Designing an antibody Fv against an actinomycete helix-turn-helix protein

The target was a helix-turn-helix domain-containing protein from Actinomycetes.

Target sequence: MDELVALYGAGLSIAEVSRKFGIYTRTAAAHLVRRSVSLRQRGLALADTPEAVRLYVSGLTLVEVGLRFGVSQQAVRRAVAAAGVEIRPRGRRAKERLT

Starting Fv, with heavy and light chains each numbered sequentially: VH: QVQLVQSGAEVKETGESLNISCKVSGNSFTIDFVSWVRQMPGNGLEWMGRIGPLRSMINYRPSFQGHVTISADKSTSTAYLQWRSLKASDTAMYYCAREGFIRLSQPENDDDYNIWGQGTMVTVSS VL: EIVMTQSPLTLPVTPGAPASISCRSSQSLQVKGGFALLDWYLQKPGQSPQLLIYLMSNRYSGVPDRFSGSGSGTDFTLKISRVEAEDVGVYYCMQSLKGGDFGQGTRLEIK

This is the structural model for those sequences.
Amino acid sequence: MDELVALYGAGLSIAEVSRKFGIYTRTAAAHLVRRSVSLRQRGLALADTPEAVRLYVSGLTLVEVGLRFGVSQQAVRRAVAAAGVEIRPRGRRAKERLT
Amino acid sequence: QVQLVQSGAEVKETGESLNISCKVSGNSFTIDFVSWVRQMPGNGLEWMGRIGPLRSMINYRPSFQGHVTISADKSTSTAYLQWRSLKASDTAMYYCAREGFIRLSQPENDDDYNIWGQGTMVTVSS
Amino acid sequence: EIVMTQSPLTLPVTPGAPASISCRSSQSLQVKGGFALLDWYLQKPGQSPQLLIYLMSNRYSGVPDRFSGSGSGTDFTLKISRVEAEDVGVYYCMQSLKGGDFGQGTRLEIK
């Protein structure tokens, strides 16, 4: 469960953490609250989209942008994509194909 | 109050190495970008690149990539601009600037979003 | 790299008169939702640059309300409603969408 708290603190959503550990979202949320972790808001305000885009294009990960706004990486991904910005492939090298 | 304090003026010769610094001081949250900006004598501003002190994330203007190295020491809140081999055309004023966080949904706070250092004059003679 | 083109490059102004500076980018700085990643800076004589306007139209803390920014897409304007002696210096637009690129600068001078 320390890993669950660490992953949430690194910017994963409750839904992402729940899928990784094979638990209900309410169970993941309860673990976080029990450890005194403040739960993030689910969405990024529309007015914050330009700064989120600027940070993301500057090279921050979706996780890092989410941490700055107090939202999940999925909320950042949705807002940035909706703004017309292409989401970068994560962790892939050009020589190593995953097919 | 956040301040950026740069290292002092430098007089160097072509081919020498140089490391100039930009220390971020004050009581602010330390997860921000630091950019380097060159101003050649009598000319405008040129963005050189930036680093995010949270991790080694560095973006260079392509014309500077390979010529300069941008780095940071998180423990001292200091950013660096380094040359292995100076050219006469490196004679310029160099600024560092902090690019903080602006939240338009909560506009009442972050008046230290954009803070500039005082500049470091670098003179390179042949 | 985004080319930023300012006009005019030199702007002499009578004190109290309005001033307008144009900036054009080689690529759109507009993001969906009506926002643009375009900032304005002033460098007063002998000083470091200072931010005036960010995200096209937002005045930075401490900037007088006689400064305003507008535009869309690739065309942007900084306006000063009544120029004062303290406004002398070089004005730069800068794109903040992809790294950074400054315009050439506009030197504002008092006639």

All structures and binding outcomes described here came from computation, and none was measured.

1. The first substitution was heavy R50K, and the predicted outcome was a large improvement. Like the arginine, the lysine hydrogen-bonded to and packed against target S58, close to the like charge of target R54. Elsewhere, heavy Y113 gained packing and a hydrogen bond with target E51, while heavy R103 lost its bond to the target F69 backbone. The benefit may therefore have been indirect. This mutant became the incumbent.

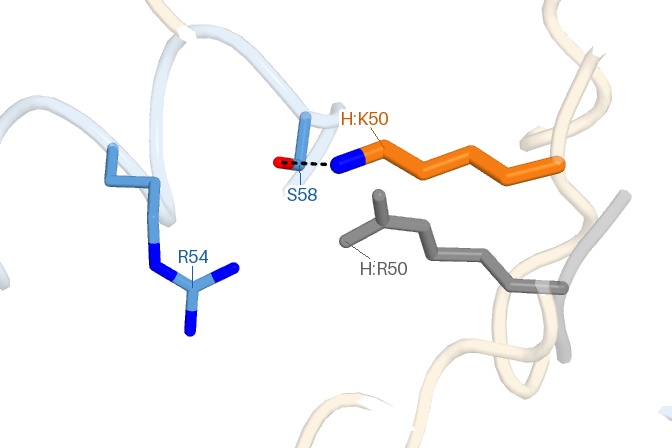
Heavy R50K beside target R54 and S58, with the old side chain gray, the new one orange and target residues blue. Dashes in these pictures mark polar contacts in a single prediction; only those that persist from model to model count as bonds in the text.

2. Light L55R made the binder far inferior to the incumbent in predicted binding. The leucine had packed against target P50 and E51. The mutant yielded no reliable pose, so its contacts could not explain the loss, and leucine stayed.

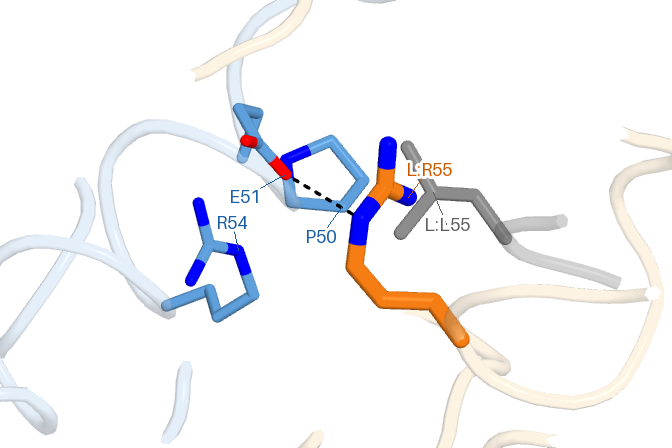
Light L55R with target P50, E51 and R54.

3. With heavy R103A, predicted affinity fell sharply. Alanine still touched target F69 but lacked the arginine's hydrogen bond to the target R68 backbone. A long polar side chain seemed to matter here, and a new contact between heavy M57 and target R93 did not compensate. Arginine was retained.

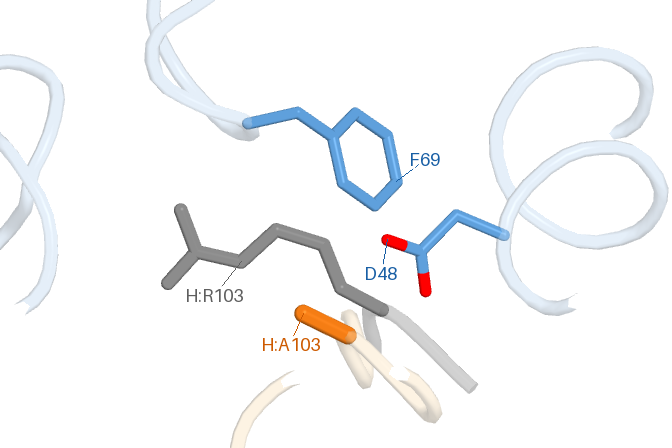
Heavy R103A near target D48 and F69, with the old binder overlaid on the new pose.

4. Mutant heavy G52Y behaved as an improved binder in the model. Glycine had made no steady contact, whereas tyrosine packed against target L60 and E64, probably filling unused space. Heavy R55 also gained a hydrogen bond to the target G59 backbone, although heavy K50 and light V31 each lost some packing. The substitution was carried forward.

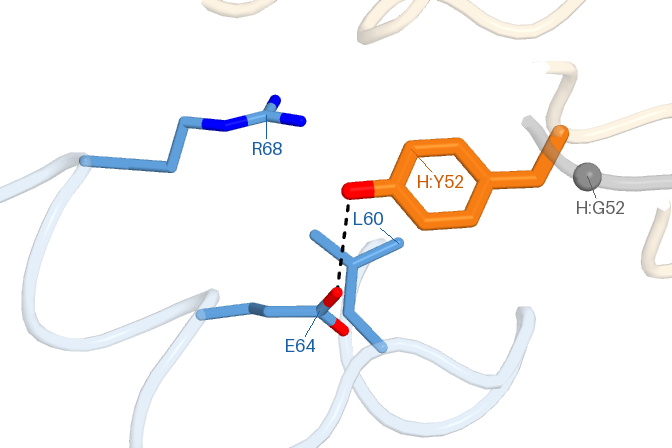
Heavy G52Y with target L60, E64 and R68.

5. With heavy E99R, the binder was predicted to hold the target about as firmly as the incumbent. A salt bridge to target R54 gave way to packing between like charges. That packing, and heavy K50 no longer lying close to target R54, may have offset the cost, or the bridge may have contributed little. Glutamate remained.

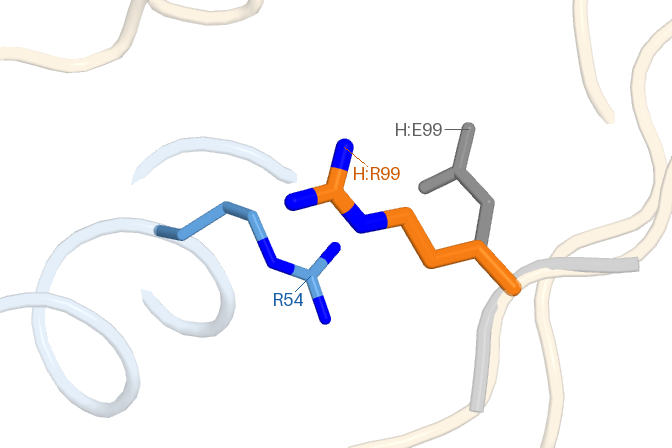
Heavy E99R beside target R54.

6. Heavy I102L made predicted binding weaker. Leucine still packed against target E51, but the backbone hydrogen bond to it disappeared, as did bonds from heavy G100 to target R54 and heavy Y113 to target E51. Moving the side-chain branch may have shifted CDR-H3 enough to disturb its backbone bonds. Isoleucine was kept.

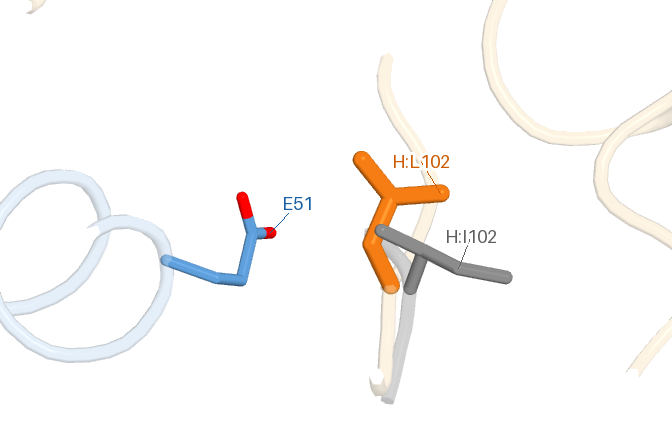
Heavy I102L beside target E51.

7. Light L55R was tried again, now alongside heavy G52Y, and the predicted outcome was a steep decline. The arginine kept the leucine's packing on target P50 and E51 and formed a salt bridge with the latter. However, it also lay near positive target R54, and heavy I102 lost its packing on target E51. Repulsion and crowding plausibly outweighed the bridge, and the incumbent stood.

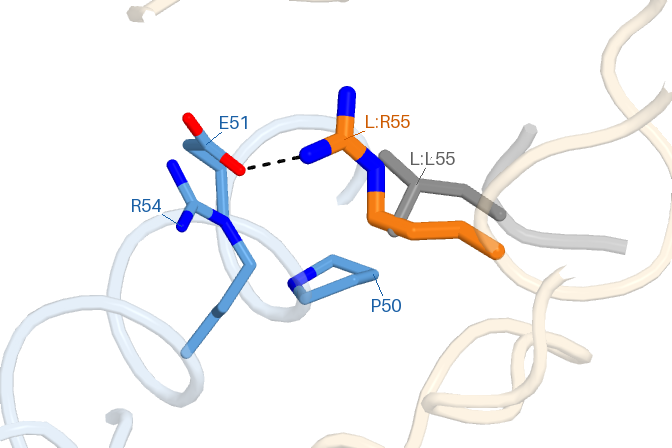
Light L55R in the heavy G52Y background, with target P50, E51 and R54.

8. Light S96I left the binder roughly on par with the incumbent in predicted binding. Serine had only grazed target R54 and V57, while isoleucine packed against target R54. Extra nonpolar contact with this charged residue apparently added little, and it was not adopted.

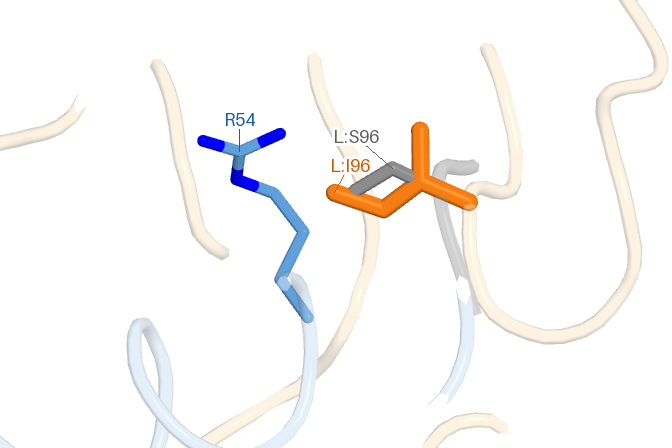
Light S96I beside target R54.

9. With heavy F101Y, predicted affinity was largely preserved. Both rings packed against target E51, L55 and R68, and the added hydroxyl found no hydrogen-bond partner on the target. Light V31 lost its contact with target A83. The ring seemed to do the work, and phenylalanine stayed.

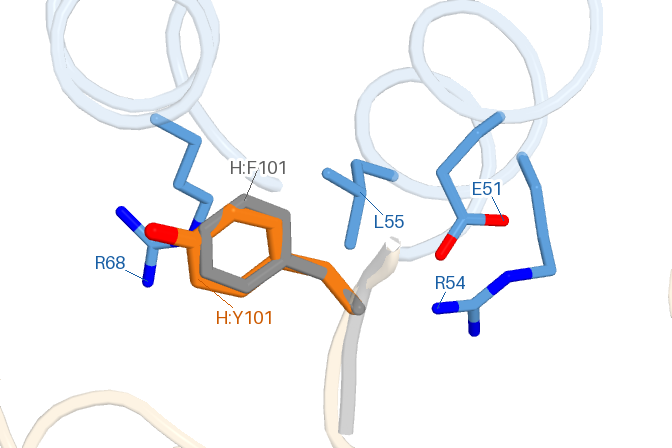
Heavy F101Y among target E51, R54, L55 and R68.

10. Mutant heavy F33T behaved as a severely compromised binder in the model. Phenylalanine had packed against target S58 and L60, while threonine made no steady contact and was presumably too short to cover that surface. New packing of heavy F101 on target F69 did not rescue the mutant, and it was dropped.

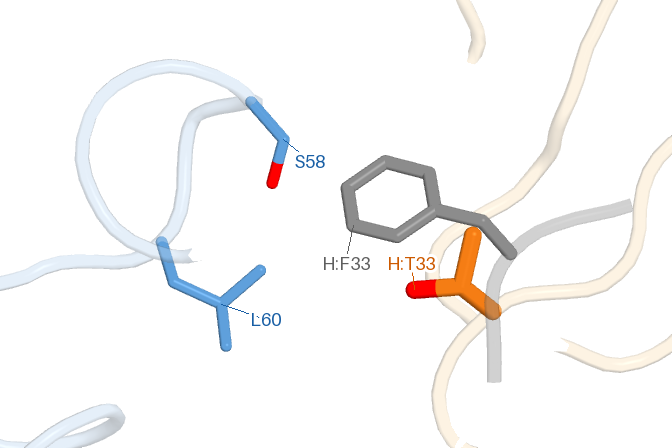
Heavy F33T with target S58 and L60.

11. With heavy N59Q, the binder was expected to hold the target about as firmly as before. Asparagine had made only marginal contact with target S58, and the longer glutamine hydrogen-bonded to its backbone. Such a bond may gain little over one to water. The incumbent was unchanged.

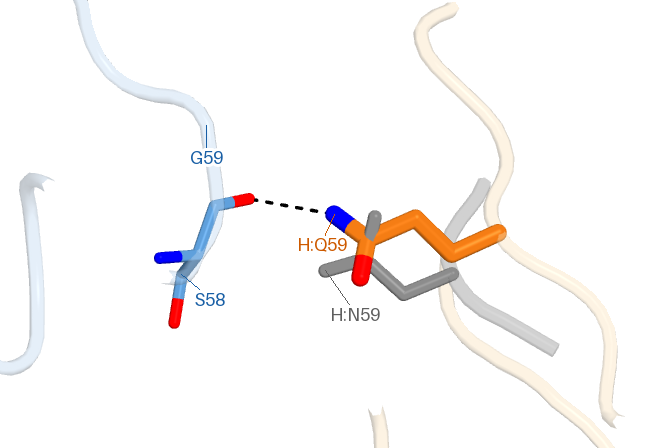
Heavy N59Q near target S58 and G59.

12. Light V31F made predicted binding stronger. Valine had touched only target A83, whereas phenylalanine spanned target V53, A83 and V85, and light F35 also gained packing on target A83. These small nonpolar side chains probably offered a patch that a broad ring could shield from water. This mutant became the incumbent.

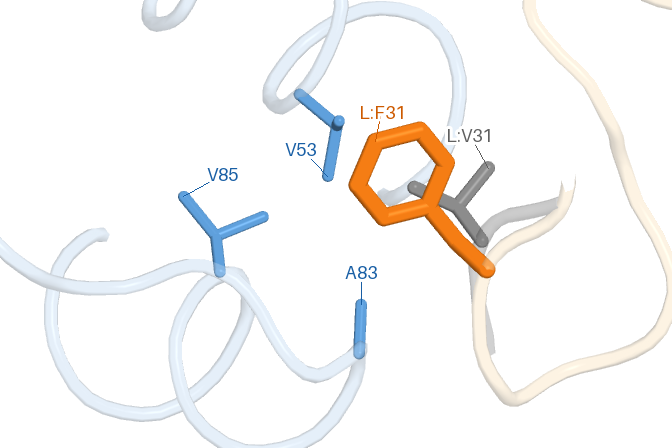
Light V31F with target V53, A83 and V85, with the old binder overlaid on the new pose.

13. Heavy R55F was made next, and the predicted outcome was a decline. Arginine had formed a salt bridge with target E64 and a hydrogen bond to the target G59 backbone. Phenylalanine merely packed on target E64, which heavy Y52 stopped packing against. Losing those polar contacts likely outweighed gains elsewhere, including a salt bridge from heavy D32 to target R68. Arginine stayed.

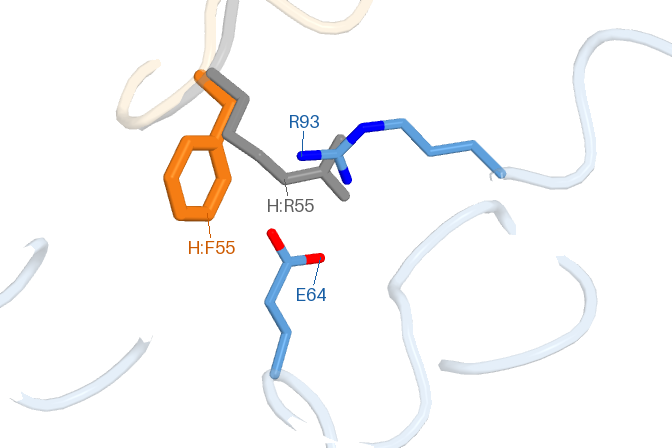
Heavy R55F with target E64 and R93, with the old binder overlaid on the new pose.

14. Heavy I102Y left predicted binding about level with the incumbent's. Tyrosine kept the backbone hydrogen bond and packing with target E51 and added packing on target R54, while heavy Y113 lost its hydrogen bonds to both. Since leucine had lost the backbone bond and fared worse, that bond may have mattered more than side-chain size. Isoleucine remained.

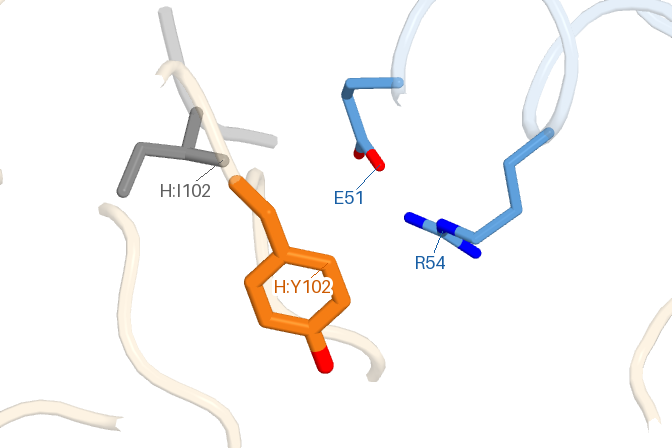
Heavy I102Y with target E51 and R54, with the old binder overlaid on the new pose.

15. With heavy F33Y, predicted affinity was essentially preserved. Tyrosine retained the packing on target S58 and L60 and hydrogen-bonded to the target S58 backbone, but heavy N59 lost its own bond there. One bond apparently replaced another, and phenylalanine was kept.

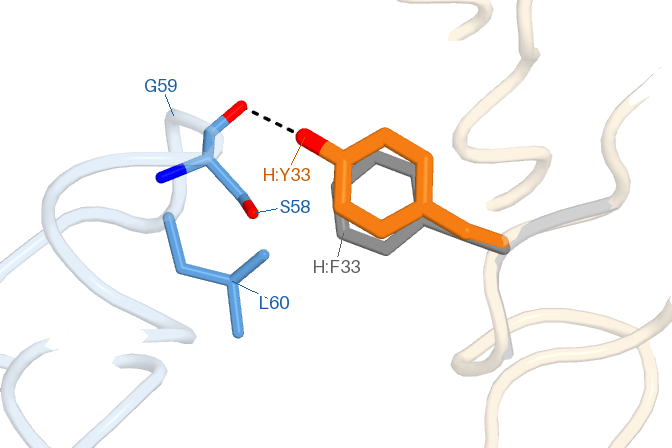
Heavy F33Y with target S58, G59 and L60, with the old binder overlaid on the new pose.

The best design overall carried heavy R50K + heavy G52Y + light V31F. It had a confidently modelled interface and was predicted to bind far better than the starting Fv.

Final sequence: VH: QVQLVQSGAEVKETGESLNISCKVSGNSFTIDFVSWVRQMPGNGLEWMGKIYPLRSMINYRPSFQGHVTISADKSTSTAYLQWRSLKASDTAMYYCAREGFIRLSQPENDDDYNIWGQGTMVTVSS VL: EIVMTQSPLTLPVTPGAPASISCRSSQSLQFKGGFALLDWYLQKPGQSPQLLIYLMSNRYSGVPDRFSGSGSGTDFTLKISRVEAEDVGVYYCMQSLKGGDFGQGTRLEIK

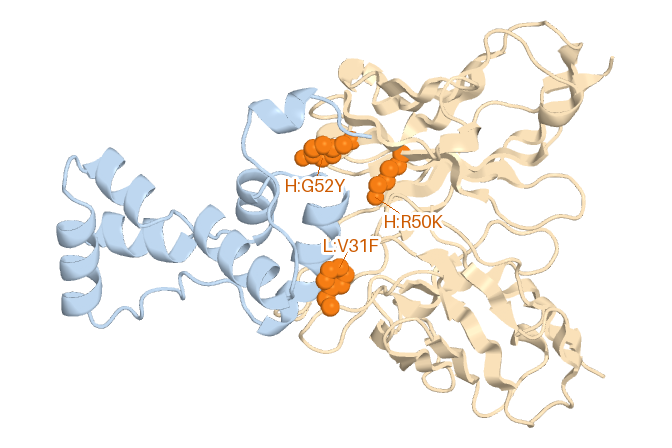
The final complex, with the target pale blue, the binder pale orange and side chains differing from the start as orange spheres.

For this target, the predictions favor aromatic rings over its nonpolar patches: phenylalanine or tyrosine at heavy 33 against target S58 and L60, tyrosine at heavy 52 against target L60 and E64, and phenylalanine at light 31 across target V53, A83 and V85. Either ring served at heavy 101, against target L55 and R68.

Among charged positions, they favor lysine over arginine at heavy 50 beside target S58, arginine at heavy 55 facing target E64, and arginine over alanine at heavy 103 by target F69. Heavy 102 appears to need a residue that preserves its backbone bond to target E51, as isoleucine and tyrosine did. Heavy L104 and S105 also bonded to target D48, but were not varied.

The predictions argue against a small side chain at heavy 33, phenylalanine at heavy 55, leucine at heavy 102, and arginine in place of light L55, near target P50 and R54. Substitutions at heavy 59, heavy 99 and light 96 made little computed difference, so gaining or losing one contact was not, on its own, a dependable guide.